Biochemist: The target is heme oxygenase from Gluconobacter wancherniae, and the binder is a 68-residue minibinder.

Target sequence: MNATSEQPEITDPLNMLRQISRRAHEAVDAAYSAYDLAVSQQYCAFLEAHACALFAAEAFLHMCPVIADWRPRASLLREDLKELEIAEPAALSLVLQPSTPEAWGVLYVLEGSRLGGRVLSARVPPGHPKAYLSAGHAKGEWVEFLAQLRSRLSVQSLDEQQRTISAVQATFGLFEQAARISPV

Starting binder: MTQEELAELLKNEEINELTFDKLGLELFEKHKKRRKEEEGTFDDDKEDETFKEFMVELYYKVYPNGQF

Modelled complex:
Amino acid sequence: MNATSEQPEITDPLNMLRQISRRAHEAVDAAYSAYDLAVSQQYCAFLEAHACALFAAEAFLHMCPVIADWRPRASLLREDLKELEIAEPAALSLVLQPSTPEAWGVLYVLEGSRLGGRVLSARVPPGHPKAYLSAGHAKGEWVEFLAQLRSRLSVQSLDEQQRTISAVQATFGLFEQAARISPV
Amino acid sequence: MTQEELAELLKNEEINELTFDKLGLELFEKHKKRRKEEEGTFDDDKEDETFKEFMVELYYKVYPNGQF
């Protein structure tokens, strides 16, 4: 039945993405809640888990740039790992078509996670490097990103919307998978 | 409007994330004005840091279990 495509209850595309992301986001939050960042060893394991996922997600985005001024965080995470004397872990695999709808989906998850990092950075023990977690948005950056994303979503075909949604789900899944490979 | 009321609007999907963030900035500007004019307690040299903390508090009301 095609009634949903014809009805006025079609939500704003940003609310659509937030809604379809909710369960995947909650699963990632649950997986990462096992890390006590105040304990040095657990902070190290947390960074390793993030590295496994972030390196894959950012490698994908470098193949499909969609925002000219995007500020990647992989180098900051590498600096933190180096300072902690942790060997750089191998990136996981993110299997997505390298095209624009998918790139917006991946980027939505990564940019949204900057707020979570700011919250978590306060828990890190004094004297530990936290360049990765401290890389939050400058004033206005999140608003500008969301405006660009909304504009893009508003002109996407149904097929493109599905690919964006699939990329969002895959990216949350990537970070959840990364947390499962670290001991609690 | 309070941070709690604004958070409820987003949680109930009465506004989108873009509107939420814009209203959050407006709420911060009112907070800053009040502290400058009524309390004399706002440090302009730390505005970026204060803004970030304000927005973290606001987003935490939407995502109280946020770990990501």
């Amino acid at each position: 039945m095609n009634a949903t495509s014809e009805q006025p209850e079609i939500t704003d595309p940003l609310n659509m993405l937030r809604q379809i992301s909710r369960r995947a986001h909650e699963a990632v939050d649950a997986a990462y809640s096992a890390y006590d960042l105040a304990v040095s060893q657990q902070y190290c394991a947390f960074l390793e888990a993030h590295a496994c996922a972030l390196f894959a997600a950012e490698a994908f985005l470098h193949m499909c740039p969609v925002i000219a001024d995007w500020r990647p965080r992989a180098s900051l995470l590498r600096e933190d790992l180096k300072e902690l004397e942790i060997a750089e872990p191998a990136a996981l695999s993110l299997v997505l078509q390298p095209s624009t709808p998918e790139a917006w989906g991946v980027l939505y998850v990564l940019e949204g996670s900057r707020l979570g990092g700011r919250v978590l950075s306060a828990r890190v023990p004094p004297g530990h490097p936290k360049a990765y977690l401290s890389a939050g948005h400058a004033k206005g950056e999140w608003v500008e990103f969301l405006a660009q994303l909304r504009s893009r979503l508003s002109v996407q075909s149904l097929d493109e919307q599905q690919r964006t949604i699939s990329a969002v789900q895959a990216t949350f899944g990537l970070f959840e998978q990364a947390a499962r490979i670290s001991p609690v | 409007m309070t941070q709690e009321e604004l958070a409820e609007l987003l949680k109930n999907e009465e506004i989108n994330e873009l509107t939420f963030d814009k209203l959050g900035l407006e709420l911060f500007e009112k907070h800053k004005k009040r502290r400058k004019e009524e309390e004399g307690t706002f440090d302009d040299d730390k505005e970026d840091e204060t803004f970030k903390e304000f927005m973290v508090e606001l987003y935490y009301k939407v995502y109280p279990n946020g770990q990501f």

Where is the site?

Structural biologist: It spans several target helices and a loop, mixing hydrophobic residues such as V119, V143 and L146 with the basic R18, R118 and K139. All structures and outcomes here are computed, not measured. Each mutant is compared with the reference, the best design so far.

Biochemist: What does L25E do, in the binder's second helix?

Structural biologist: Computed binding goes down sharply. L25 only grazes target K139, and the mutant cannot be placed reliably, so the contacts don't explain the loss.

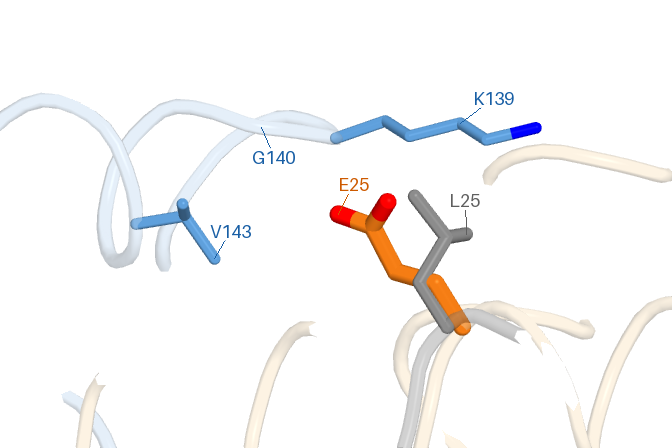
L25E beside target K139, G140 and V143, with the old side chain gray, the new one orange and target residues blue. Dashes in these pictures mark polar contacts in a single prediction; only those that persist from model to model count as bonds in the text.

Biochemist: And Y63E, in the C-terminal loop?

Structural biologist: A large predicted loss. Y63 hydrogen-bonds to target R18. Glutamate may be too short to replace it, although the mutant's position is uncertain.

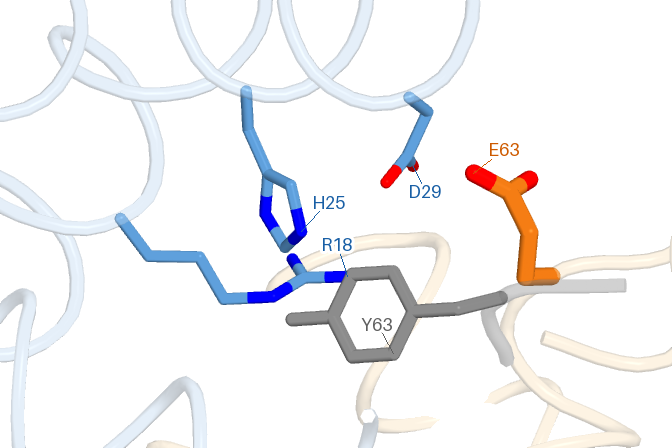
Y63E laid onto the reference pose, near target R18, H25 and D29.

Biochemist: What about N16S, V56I and Q67V together?

Structural biologist: That mutant is far inferior by the score. In the reference, N16 hydrogen-bonds to target D12, V56 rests against target R118 and V119, and Q67 lies along target D29, Y32 and S33. With no dependable pose, the blame can't be divided.

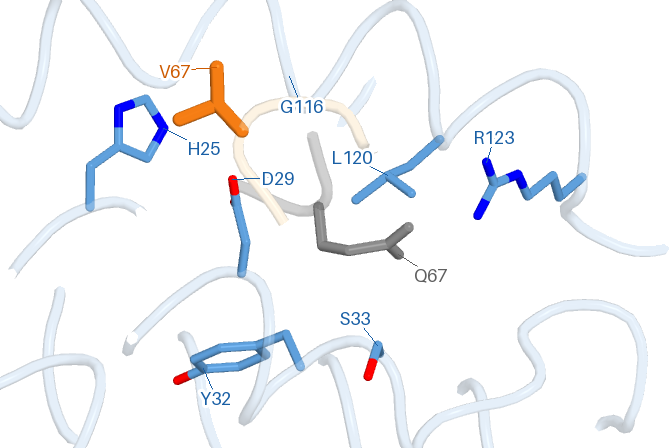
Q67V laid onto the reference pose, near target D29, Y32 and S33.

Biochemist: How does E17D fare, in helix 2?

Structural biologist: It is less likely to bind, by the model. E17 contacts target R18 and L146 and hydrogen-bonds to Y108. Aspartate keeps the charge but may lack the reach; its placement is unresolved.

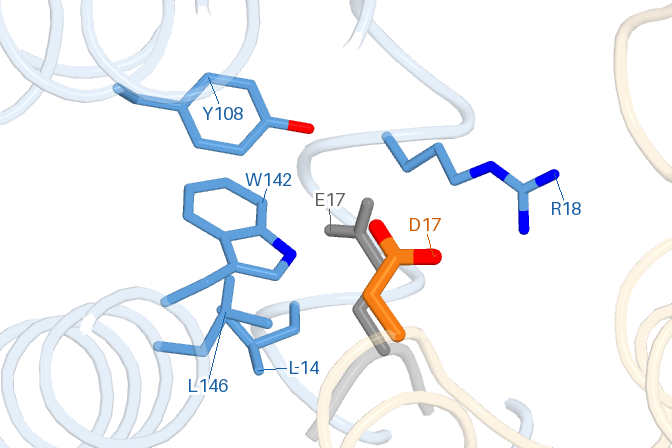
E17D with target R18, Y108 and L146.

Biochemist: And N65D, in the C-terminal loop?

Structural biologist: Computed binding falls steeply. N65 just brushes target D29, so an acid here might be repelled, but there is no trustworthy pose to confirm that.

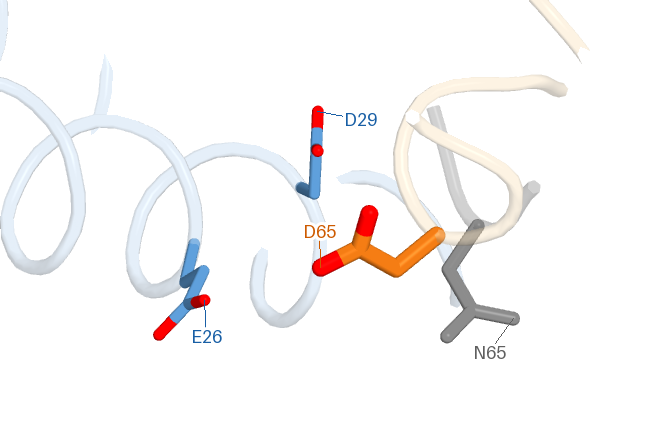
N65D laid onto the reference pose, near target E26 and D29.

Biochemist: What happens with E17M, K52E and Q67W?

Structural biologist: A predicted loss, with uncertain geometry. Methionine cannot keep E17's hydrogen bond to target Y108, K52E reverses a charge beside target R118, and Q67W adds bulk near target Y32. Any of these could contribute.

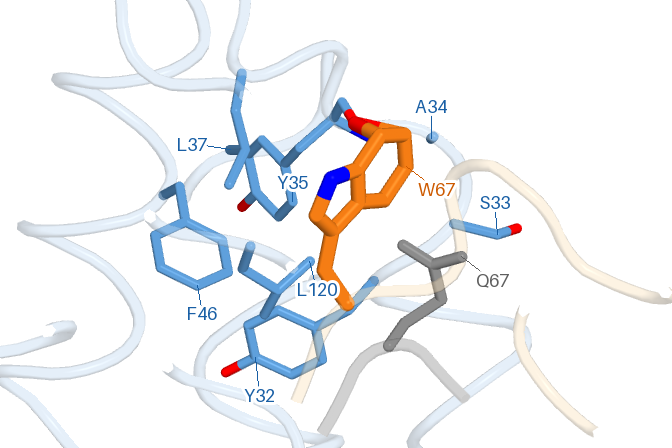
Q67W with target Y32, S33 and Y35.

Biochemist: And the binder's I15N, in the loop before helix 2?

Structural biologist: Much less likely to bind, by the model. I15 has a backbone hydrogen bond with the target's N15, which a new side chain need not break. The mutant has no settled pose, and the cause is unclear.

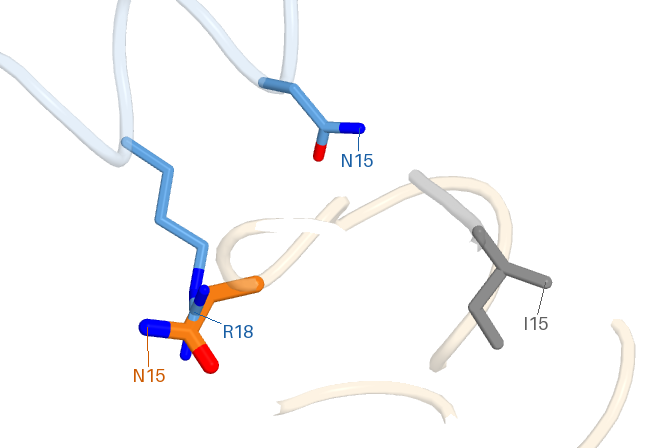
Binder I15N laid onto the reference pose, beside target N15 and R18.

Biochemist: What about E13D, in the same loop?

Structural biologist: Computed binding goes up, and this mutant replaces the start as the reference. E13 only skims the target, whereas D13 forms a salt bridge with target R18 and a hydrogen bond to Q19. The shorter side chain seems to position its charge better.

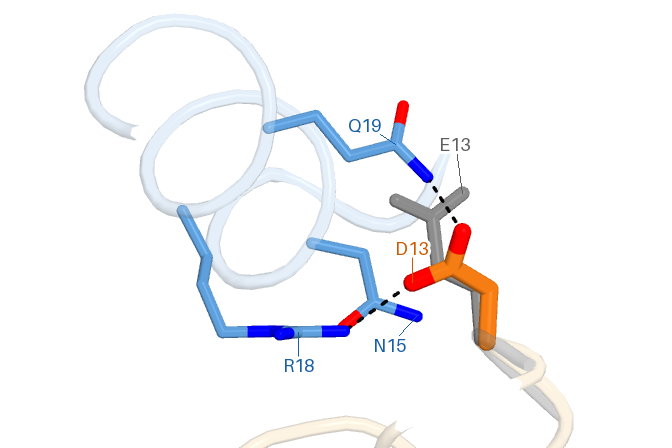
E13D with target N15, R18 and Q19.

Biochemist: And D21A, in helix 2?

Structural biologist: A large predicted gain, so it is carried forward. D21 lies against target W142 and V143, while alanine touches just V143. With no contact added, the benefit probably comes from no longer burying a charge against a hydrophobic surface.

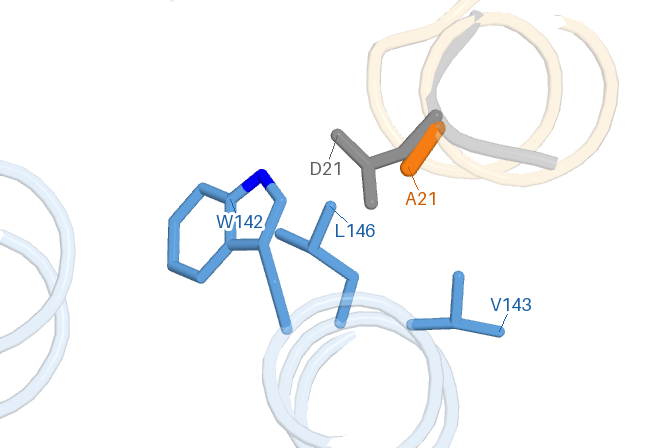
D21A with target W142, V143 and L146.

Biochemist: What does L18V do, one turn away?

Structural biologist: It is far inferior by the score. L18 covers target V143, L146 and A147; valine gives up V143 and meets R150. The neighbouring binder E17 also loses its contact with target R18 and its hydrogen bond to Y108, suggesting that leucine's length seats this whole stretch.

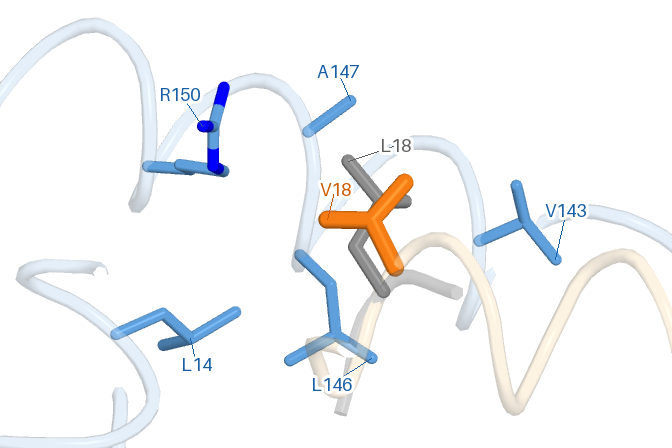
L18V with target V143, L146, A147 and R150.

Biochemist: And V56A, in helix 3?

Structural biologist: This one is more likely to bind, by the model, and becomes the reference. Alanine keeps valine's contacts with target R118 and V119. Binder A21 now reaches target W142, while binder Y59 trades its hydrogen bond to W142 for contact with G116. A smaller residue may let the helices settle closer.

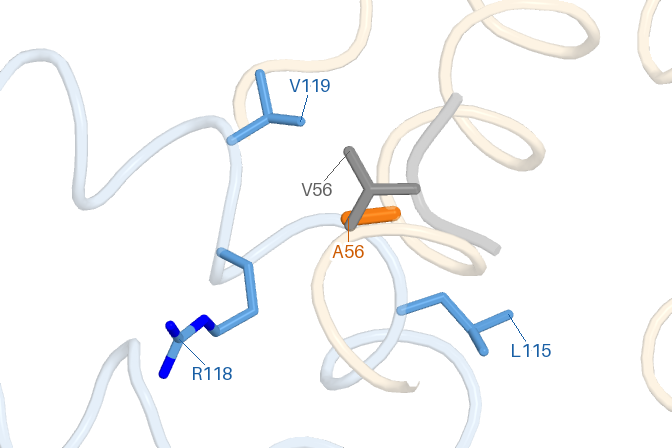
V56A with target L115, R118 and V119.

Biochemist: How about L10A, L25F and F51L together?

Structural biologist: Computed binding drops a long way. In the reference, L10 in helix 1 leans on target R18, while L25 and F51 both touch target K139. Reshaping all three may spoil the fit, but the mutant can't be placed, and no mutation is isolated.

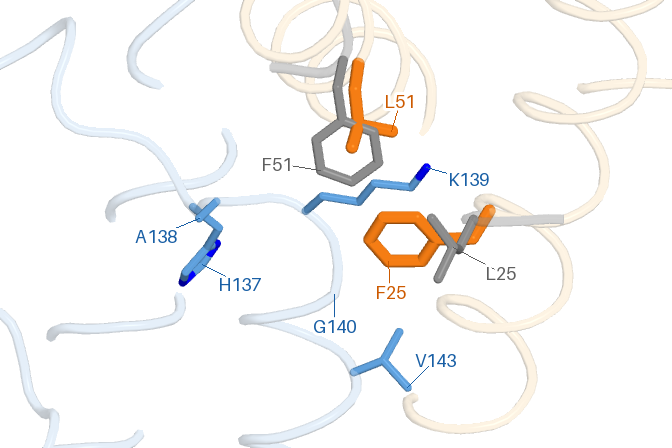
F51L and L25F with target A138, K139 and V143.

Biochemist: And L25E combined with E53D and G66V?

Structural biologist: Superior by the score, so all three enter the reference. Position 25 leaves target K139 to touch V143 and hydrogen-bond to the G140 backbone. In helix 3, D53 turns a simple contact with target R118 into a salt bridge. Where the loop glycine hardly reaches the target, V66 meets G116 and V119 and makes a backbone hydrogen bond with R123. L25E alone is a large predicted loss in the starting design, so context evidently matters, and no single mutation earns the credit.

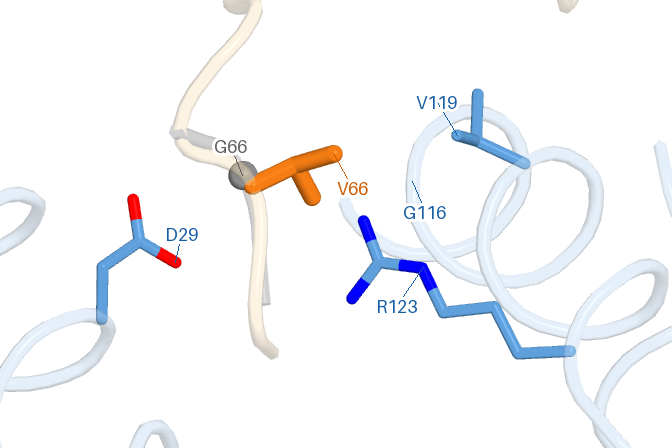
G66V with target G116, V119 and R123.

Biochemist: What does E49Q do, in helix 3?

Structural biologist: Computed binding is about level, and E49 stays. Its salt bridge and backbone hydrogen bond with target R118 give way to a glancing contact. Perhaps binder D53 already satisfies that arginine.

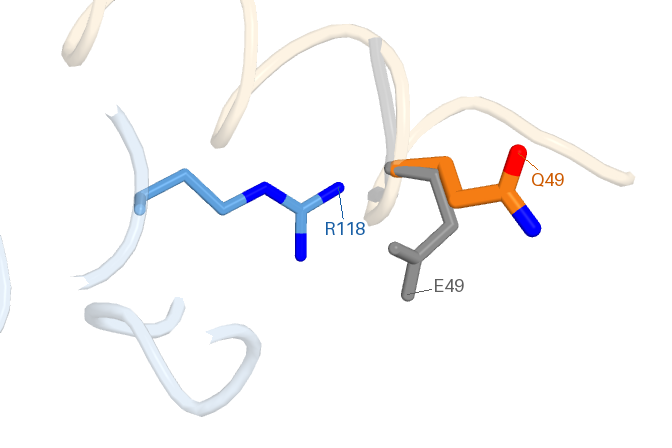
E49Q beside target R118.

Biochemist: And E25I?

Structural biologist: No real change by the score, so the reference stands. Isoleucine exchanges glutamate's contacts with target G140 and V143 for packing against K139, apparently an even trade.

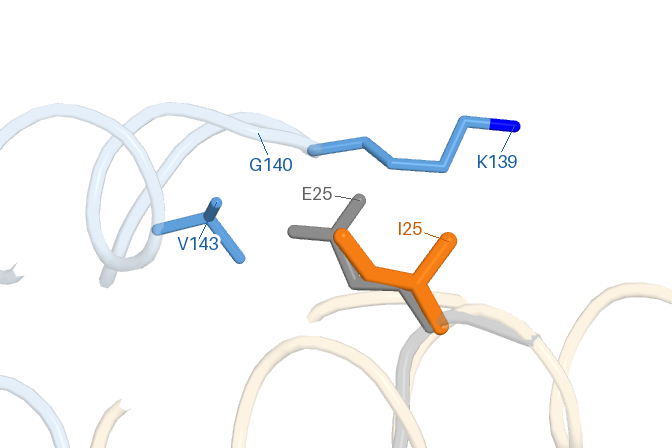
E25I with target K139, G140 and V143.

Biochemist: What about L10E, A56W and Y59L?

Structural biologist: A large predicted loss, leaving no reliable pose. In the reference, L10 meets target R18, A56 faces target R118 and V119, and Y59 covers target L115 and G116. Crowding by tryptophan would fit the V56A result, but the other mutations could matter as much.

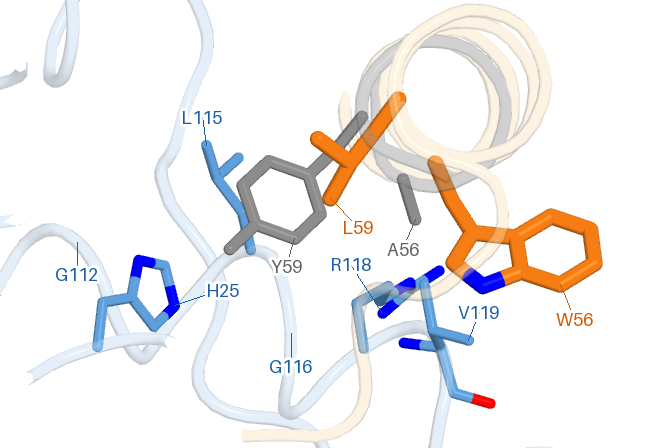
A56W and Y59L with target L115, G116, R118 and V119.

Biochemist: And F68H, at the C-terminus?

Structural biologist: About as likely to bind, by the model, and F68 is kept. Both rings touch target H25, V28 and Y32. Histidine loses target H50, F172 and F175 but adds a hydrogen bond to D29, which may compensate.

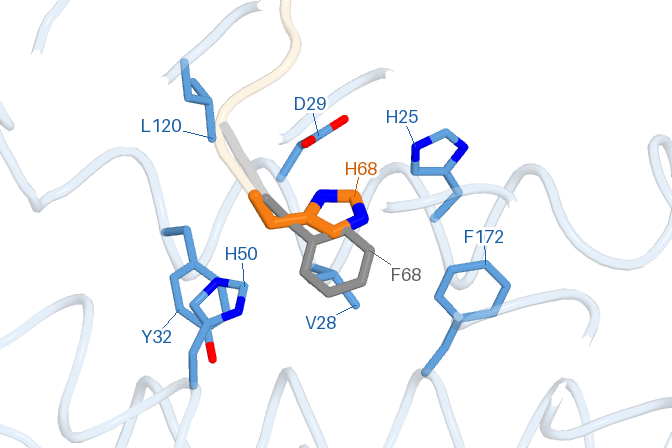
F68H with target H25, V28, D29 and Y32.

Biochemist: How does E29W fare, in helix 2?

Structural biologist: Computed binding hardly moves, and the reference is unchanged. E29's salt bridge to target K139 disappears, as does binder F28's contact with that lysine, and tryptophan finds no lasting partner. That bridge appears dispensable.

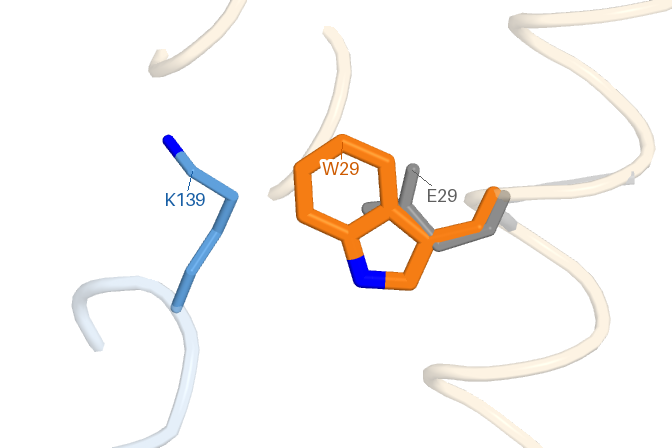
E29W beside target K139.

Biochemist: Which design is best overall?

Structural biologist: The one carrying E13D, D21A, L25E, E53D, V56A and G66V. It is far superior to the start by the score, with a confidently predicted interface.

Final binder: MTQEELAELLKNDEINELTFAKLGEELFEKHKKRRKEEEGTFDDDKEDETFKDFMAELYYKVYPNVQF

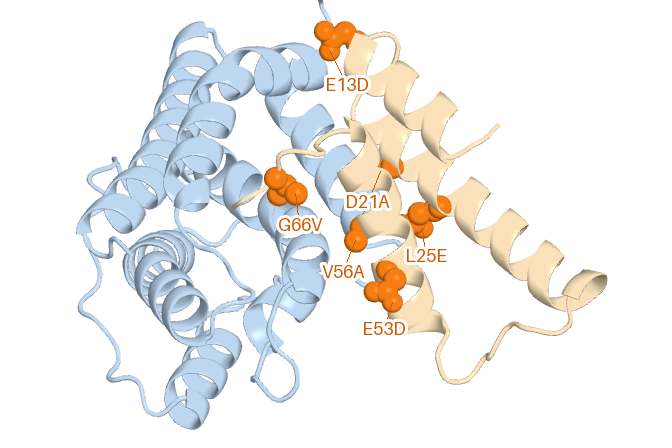
The final complex, with the target pale blue, the binder pale orange and side chains that differ from the start as orange spheres.

Biochemist: So what does this target want from a binder?

Structural biologist: Against the target's W142, V143 and L146, the predictions favor leucine at binder position 18 and a small, uncharged residue at 21. They prefer alanine at 56, facing target R118 and V119. Around target R18, they favor aspartate at 13, tyrosine at 63 and glutamate at 17, which also reaches target Y108. Binder E25, D53 and V66 are supported only as a set.

Binder positions 29 and 49 tolerate losing their salt bridges, 25 accepts glutamate or isoleucine in the final setting, and 68 takes either ring tried. The predictions argue against shortening binder residues 17 or 18, putting asparagine at 15, or placing an acid at 21, 63 or 65.